A nanobody on the basic helix of a worm nuclear receptor domain

The most distinctive residue of this site was a phenylalanine, exposed on a helix and surrounded by smaller greasy side chains, with a band of lysines and arginines close by. A binder therefore had to satisfy two unlike neighbours, one oily and one positively charged. The target was a nuclear receptor domain-containing protein from the parasitic worm Thelazia callipaeda; domains of this family are best known for binding DNA. The binder was a nanobody, a single antibody domain that reaches its target mainly through three loops, CDR1, CDR2 and CDR3. Every structure and every outcome below was computed from modelled interfaces, and none was measured.

Target sequence: MVKKLCKICKRKATGRHYGVESCEACKCFFRRVAKSRVKYYCQNGGSCKIDLDKRSSCQACRFNLCIDAGMTFLRK

Starting nanobody: QVQLQESGGGLVQAGGSLRLSCAASGNLDNVFLMGWYRQAPGKERELVAGIYDPVGPRYADSVKGRFTISRDNAKNTVYLQMNSLKPEDTAVYYCAVIRYLDEDTDDVYDYWGQGTQVTVSS

The predicted pose of the binder on its target:
């Protein structure tokens, strides 16, 4: 069977989290950043590639991908 | 508790503009999102534009370049400037405020305006 992929980072999805087929890392990232009270800005024009195998990832762009994929705290 | 007062909807010709306003009052601690959703007949409600606390303004792809969201913090009012309107923008537009409850849960309070009709004629 074809495994579903995380809509944010394209790694293996573990289920629907916050309304989006996603991996555990993106689930935890979305929750943490949403509540952090820290403002995040992209220094590279807002189109950074997100690669979880690399240490350096633009947190603003990753969060924006979560939002654009439809992640939300609202219940369906 | 949060109270929302919307204004600015109406009927406009394609290519025209409208500006929506939503004034918020009450407890605005821990606001995650202030913004606008819309619902067209027979469709699910969708986010149009929102100001997210961590990253600022974000837009649905269908409205990027045409709509601009802004906030007047002194008045706790969010505005949606809608330019280059198309018939497919016709919907009821709802102001929304989403507050997270606390750090230990994913529960939120969500507050909604009464909705304002935007109709774009061809």
């Amino acid at each position: 069977m074809v495994k579903k992929l995380c809509k944010i980072c394209k790694r293996k999805a573990t289920g629907r989290h916050y309304g989006v087929e996603s991996c555990e890392a993106c689930k935890c990232f979305f929750r943490r950043v949403a509540k952090s009270r820290v403002k995040y800005y992209c220094q590279n024009g807002g189109s950074c590639k997100i690669d979880l195998d690399k240490r350096s990832s633009c947190q603003a762009c990753r969060f924006n991908l979560c939002i654009d994929a439809g992640m939300t705290f609202l219940r369906k | 508790q949060v109270q929302l007062q919307e204004s600015g909807g109406g009927l406009v010709q394609a290519g025209g503009s409208l500006r929506l306003s939503c004034a918020a009052s009450g407890n605005l601690d821990n606001v995650f999102l202030m913004g606008w959703y819309r619902q067209a007949p027979g469709k699910e409600r969708e986010l149009v534009a929102g100001i997210y606390d961590p990253v600022g303004p974000r837009y649905a792809d269908s409205v990027k370049g045409r709509f601009t969201i802004s906030r007047d913090n002194a008045k706790n009012t969010v505005y949606l400037q809608m330019n280059s309107l198309k018939p497919e923008d016709t919907a009821v537009y709802y102001c929304a405020v989403i507050r997270y409850l606390d750090e230990d849960t994913d529960d939120v309070y969500d507050y909604w305006g009464q909705g304002t009709q935007v109709t774009v004629s061809s």

Residues are numbered sequentially along each chain as shown. The distinctive phenylalanine is the target's F63. In the starting model, the binder's F32 (CDR1), P54 and V55 (both CDR2) packed against it. Target residues R31, K35, R37 and K39 supplied the positive charge, met mostly by acidic residues and backbone groups of CDR3. Binder residues I98, V108 and D110 lay along the target's F73 and L74. Each step below made its edit on the best design so far, called the reference.

The first step made the edit V55E, in CDR2. Binding strength for the V55E variant was predicted to be far lower than for the reference. V55 had packed on the target's A60 and F63, and the model could not place E55 with any confidence. A likely reason is that a charged side chain suits such a greasy patch poorly. The starting design remained the reference.

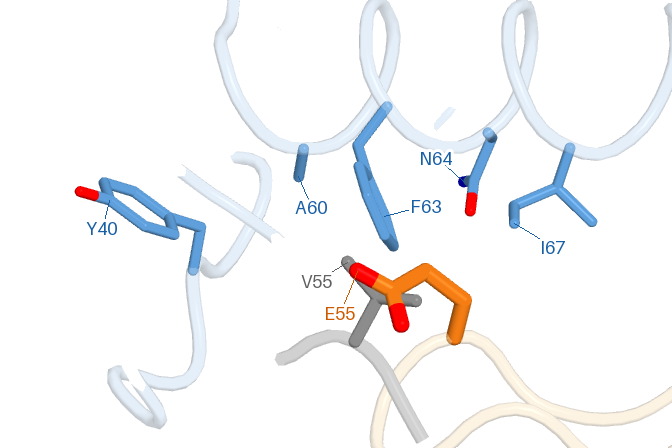
Close-up of V55E, with the old side chain in gray, the new one in orange and target residues Y40, A60, F63, N64 and I67 in blue. These views use one predicted model apiece and draw its polar contacts as dashes; the text counts only contacts that most of the models share.

The next step joined three edits, D53S+E103L+D110E, one in CDR2 and two in CDR3. This variant was predicted to bind the target better. D53 had formed a salt bridge and a backbone hydrogen bond with the target's K39, whereas S53 made only slight contact with A34, V38 and K39. L103 packed on K35, which E103 had scarcely met, and E110 kept the packing of D110 on L74. Since the edits came together, the gain cannot be assigned to any one of them. The triple variant became the reference.

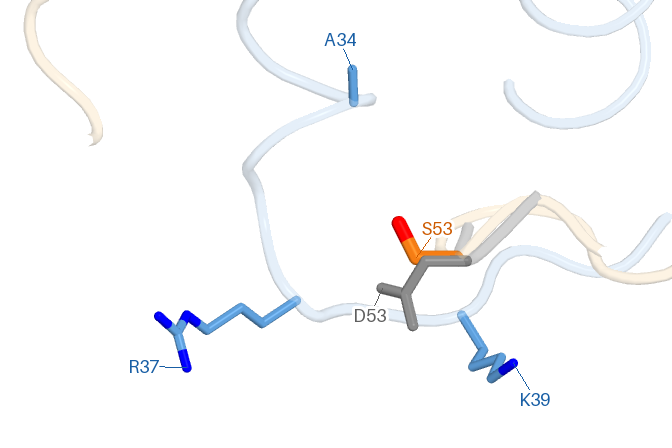
Close-up of D53S, with target residues A34, R37 and K39.

Another triple followed, F32M+V55Y+D106Y, touching all three loops. With these edits installed, the nanobody was expected to prove a far inferior binder. F32 had packed on A34, F63 and F73, V55 on A60 and F63, and D106 had bonded to Y18 and paired with K35. None of the three replacements was placed reliably. The edits removed an aromatic ring, a compact side chain and a negative charge at once, and their shares of the loss cannot be separated. The reference did not change.

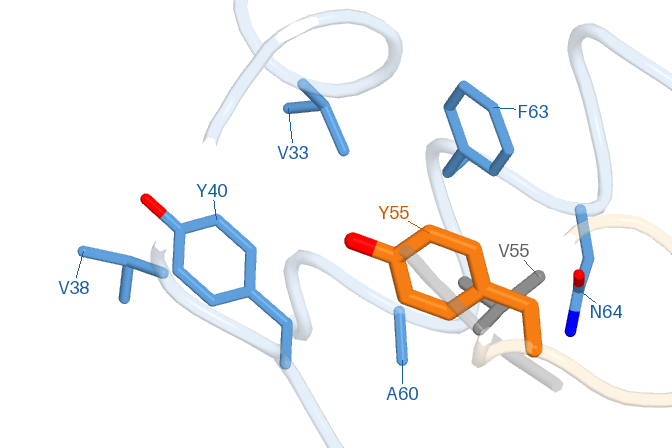
Close-up of V55Y, with target residues V33, V38, Y40, A60, F63 and N64.

P54L came next, in CDR2. With P54L in place, the target was predicted to be engaged far worse than by the reference. P54 had packed on V33, A34, Y40 and F63 and shared a backbone-to-backbone hydrogen bond with Y40; L54 had no dependable position. Leucine is just as greasy, so its greater bulk may have been the trouble. The reference stood.

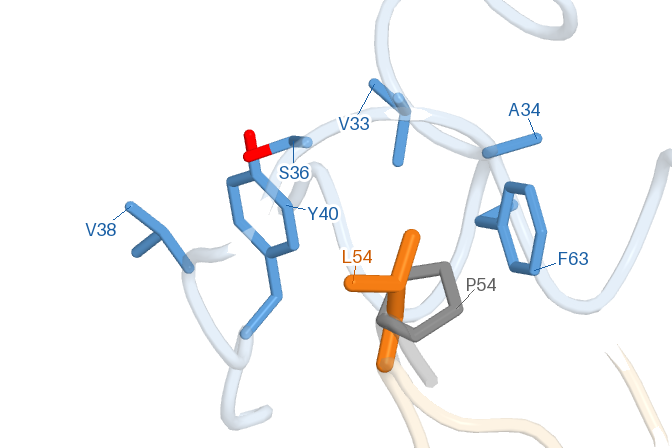
Close-up of P54L, with target residues V33, A34, S36, V38, Y40 and F63.

The following step returned to position 55 with V55N. V55N against the reference: weaker, by prediction. N55 was not confidently placed where V55 had packed on A60 and F63. Asparagine carries no charge, but its polar end probably still fitted that greasy surface badly. The reference was kept.

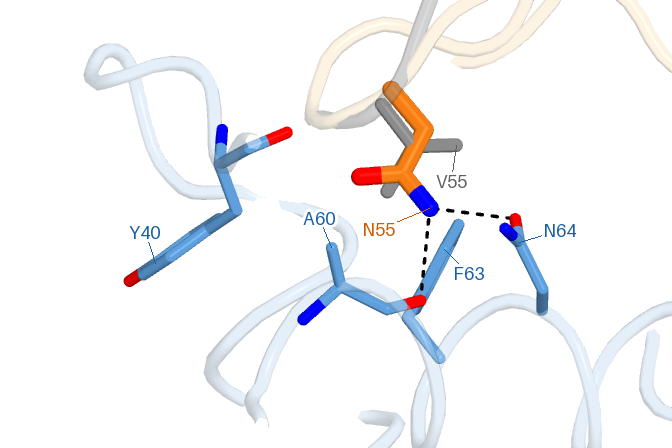
Close-up of V55N, with target residues Y40, A60, F63 and N64.

P54Y then put an aromatic ring in place of the proline. The edit appeared, in the predictions, to impair binding to the target severely. The contacts of P54 with V33, A34, Y40 and F63 had no trustworthy counterpart for Y54. Size again offers a plausible reason, tyrosine being much larger than proline. The variant was set aside.

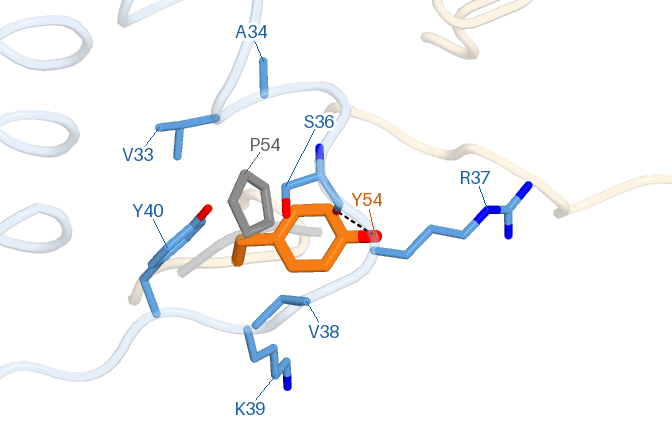
Close-up of P54Y, with target residues V33, A34, S36, R37, V38, K39 and Y40.

I98W moved attention to the start of CDR3. Binding strength for the I98W variant was predicted to be far lower than for the reference. I98 had packed on the target's L74, and the model gave no reliable position for W98. Tryptophan is also greasy, so its extra size may be what the site could not absorb. The reference was unchanged.

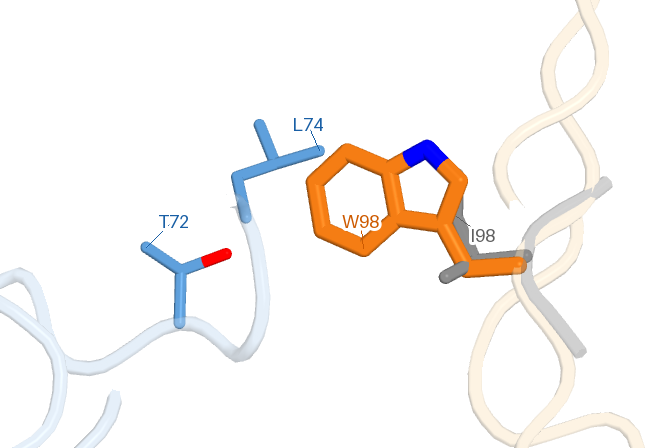
Close-up of I98W, with target residues T72 and L74.

P54S replaced the proline with a small polar residue. The P54S variant was predicted to bind the target about as well. The side chain of S54 hydrogen-bonded to the backbone of V33, and the backbone bond with Y40 survived, while packing on A34, Y40 and F63 was lost. Serine is small, which may be why it was tolerated. With no predicted gain, P54 stayed in the reference.

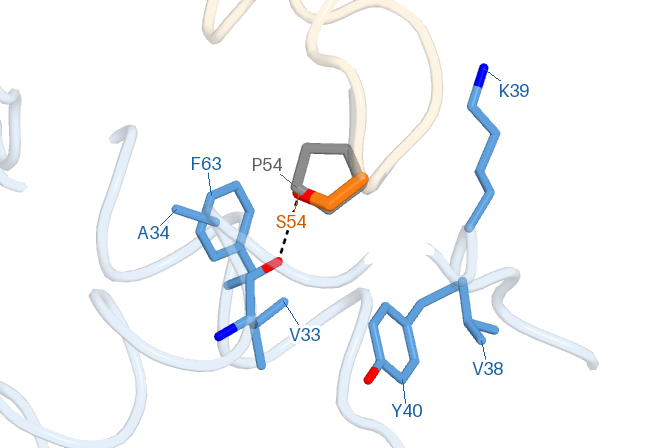
Close-up of P54S, with target residues V33, A34, V38, K39, Y40 and F63.

E110V exchanged an acid for a greasy residue late in CDR3. With E110V installed, the nanobody was expected to prove an equivalent binder. Both E110 and V110 packed on the target's L74, so charge seemed to matter little at this spot. E110 was retained.

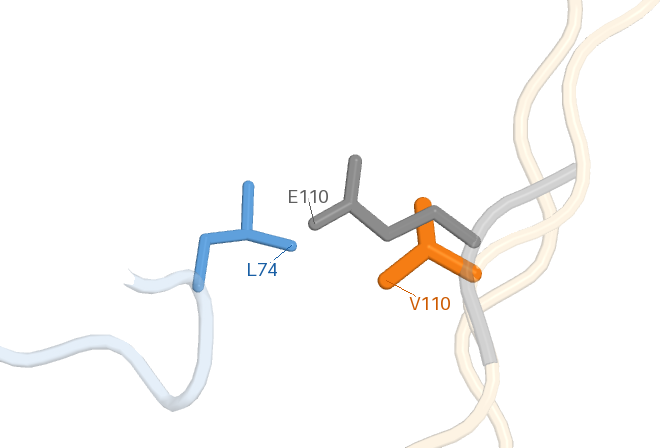
Close-up of E110V, with target residue L74.

L103D restored an acid at a position that had begun as glutamate. With L103D in place, the target was predicted to be engaged better than by the reference. L103 had packed on K35; D103 instead formed a backbone hydrogen bond to it, and the neighbouring D102 gained a salt bridge with R37. A negative charge probably suits this basic stretch better than a greasy side chain. The D103 variant became the reference.

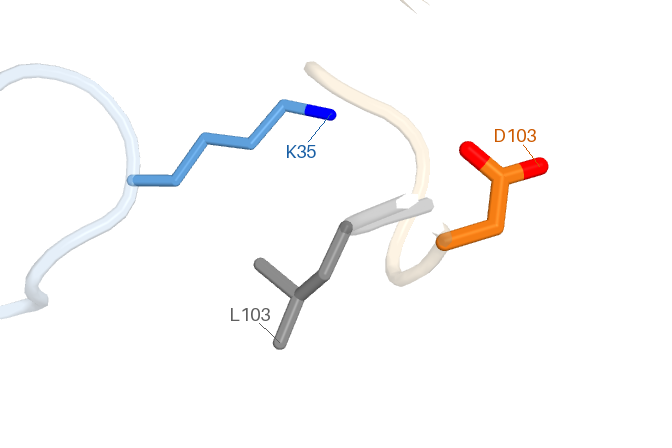
Close-up of L103D, with target residue K35.

T105Q lengthened a polar side chain in CDR3. T105Q against the reference: weaker, by prediction. The backbone of T105 had hydrogen-bonded to R31 and K35, but that of Q105 reached only K35, and D104 also lost its backbone bond to R31. The longer side chain may have disturbed the loop. The edit was not carried forward.

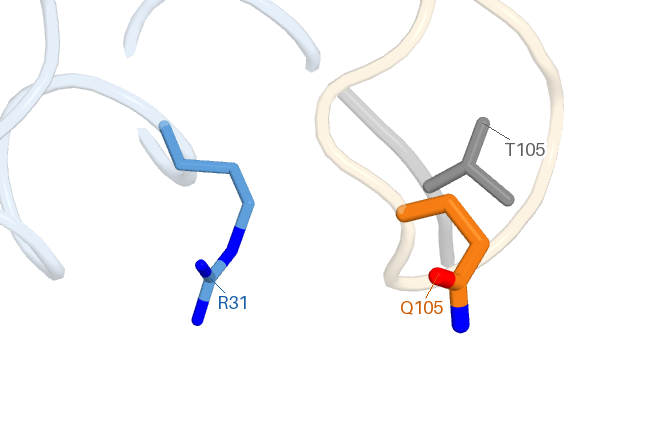
Close-up of T105Q, with target residue R31.

Three edits came together in Y52K+D104E+E110Y. They appeared, in the predictions, to impair binding to the target severely. Y52 had packed on I67, D104 had made a backbone hydrogen bond to R31, and E110 had packed on L74; no replacement was positioned with confidence. Which edit did the most harm could not be told from this step. The reference stayed as it was.

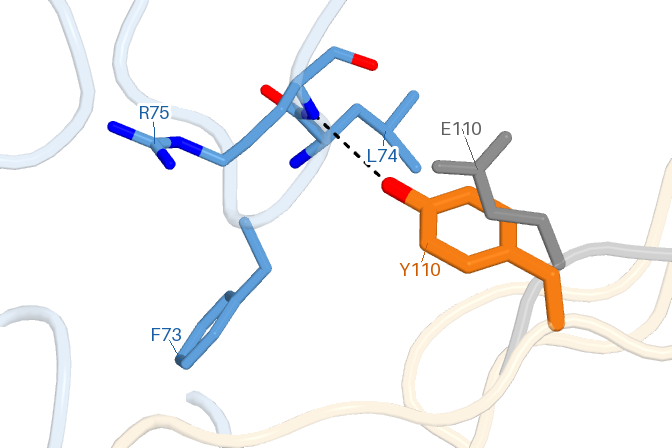
Close-up of E110Y from the triple variant, with target residues F73, L74 and R75.

D103E kept the charge and lengthened the side chain. Binding strength for the D103E variant was predicted to be lower than for the reference. E103 kept the backbone hydrogen bond to K35, but the salt bridge of D102 with R37 disappeared, as did the backbone bonds of L101 to K35 and D104 to R31. With charge unchanged, the added length is the likely cause. D103 was retained.

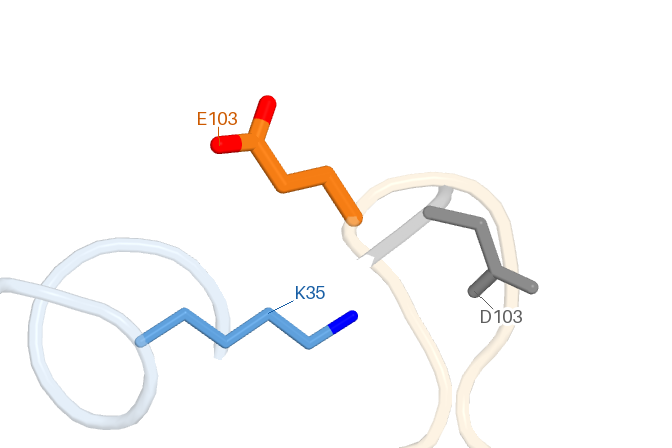
Close-up of D103E, with target residue K35.

V55T came back to the surface around F63. The V55T variant was predicted to bind the target better. T55 kept the packing on A60 and F63, added N64, and hydrogen-bonded to N64 as well. Threonine is close to valine in size and still carries a methyl group, so it could probably serve both the greasy and the polar neighbours. T55 entered the reference.

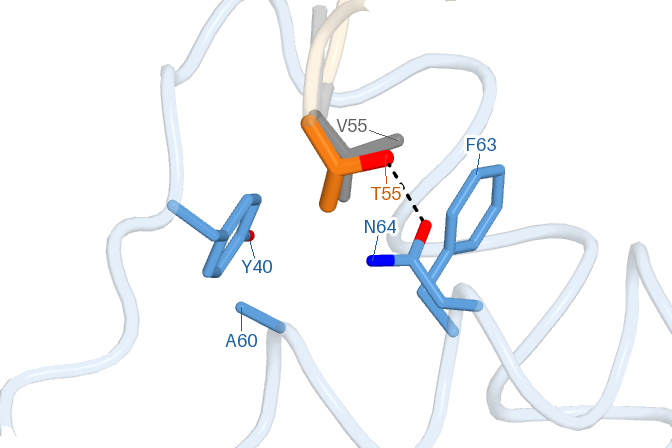
Close-up of V55T, with target residues Y40, A60, F63 and N64.

E110Y was then tried alone. With E110Y installed, the nanobody was expected to prove an inferior binder. Y110 hydrogen-bonded to the backbone of F73 and packed on R75, but the packing on L74 was gone, both from position 110 and from the binder's Y37. The new contacts apparently did not repay the loss. E110 remained.

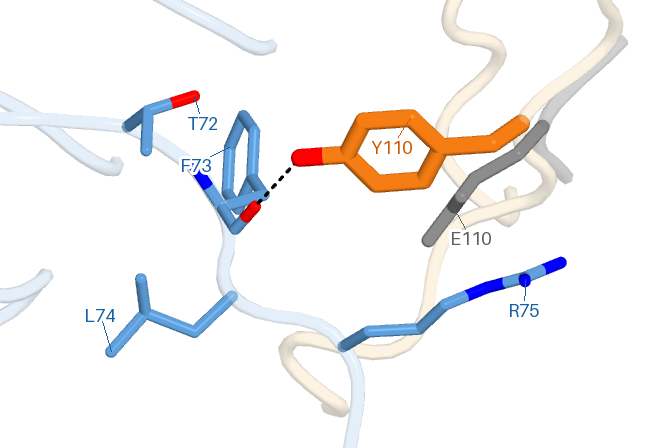
Close-up of E110Y made alone, with target residues T72, F73, L74 and R75.

P54F tested another ring at position 54. With P54F in place, the target was predicted to be engaged far worse than by the reference. P54 had packed on V33, Y40 and F63, and F54 found no dependable position there. Phenylalanine is greasy but bulky, which again points to size. The proline stayed.

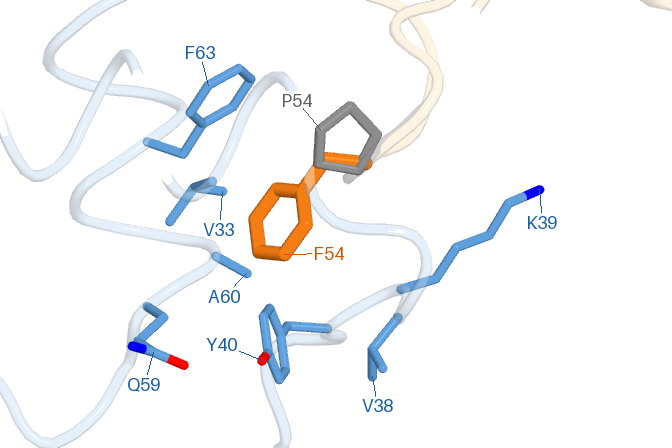
Close-up of P54F, with target residues V33, V38, K39, Y40, Q59, A60 and F63.

The last step combined P54R+D103N+T105L. Against the reference: far weaker, by prediction. P54 had its packing and its backbone bond with Y40, D103 a salt bridge and a backbone bond with K35, and T105 a backbone bond with K35; none of the new residues was reliably placed. The combination put a large, positively charged side chain at 54 and removed a negative charge at 103, but the blame cannot be divided. The reference held.

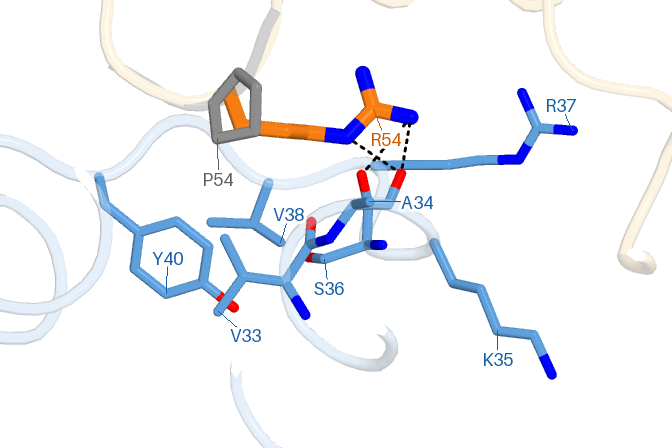
Close-up of P54R, with target residues V33, A34, K35, S36, R37, V38 and Y40.

The best design overall was therefore the one carrying D53S, E103D, D110E and V55T relative to the start. It was predicted to bind far better than the starting nanobody, though its modelled interface earned only moderate confidence.

Final nanobody: QVQLQESGGGLVQAGGSLRLSCAASGNLDNVFLMGWYRQAPGKERELVAGIYSPTGPRYADSVKGRFTISRDNAKNTVYLQMNSLKPEDTAVYYCAVIRYLDDDTDDVYEYWGQGTQVTVSS

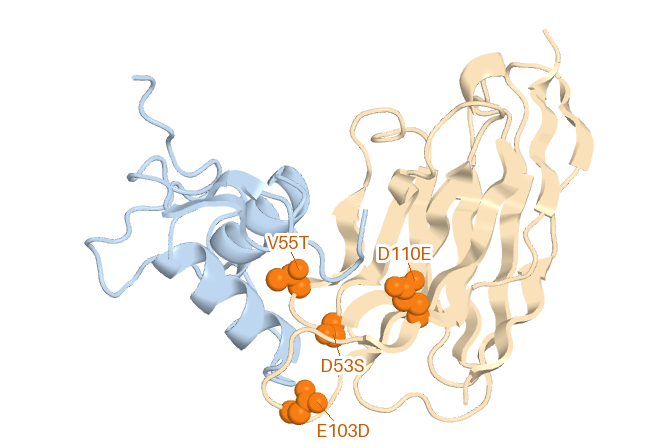
The whole final complex, with the target in pale blue, the binder in pale orange and the side chains that differ from the start as orange spheres.

What this target wants, as far as the predictions go, is a compact CDR2 against F63 and an acidic CDR3 against the basic residues. At 55, they favor a small side chain with a greasy part and a modest polar group: threonine surpassed valine, while asparagine and glutamate fell short, as did tyrosine within a triple. At 54, they favor something small. Proline and serine ranked alike, and leucine, tyrosine and phenylalanine all failed badly; arginine failed too, though in company.

At 103, the predictions favor aspartate, with its charge near K35, over both leucine and the longer glutamate. Threonine at 105 is preferred to glutamine, and isoleucine at 98 to tryptophan. Position 110 is more forgiving: glutamate and valine did equally well against L74, but tyrosine did not. F32, Y52 and D106 made substantial contacts in the final model and seem worth keeping, although they were changed only alongside other residues, so their individual importance is unproven. The value of S53 is equally unsettled, because it arrived with two other edits. Above all, the predictions caution against bulk at 54 and 98, and against charge at 55.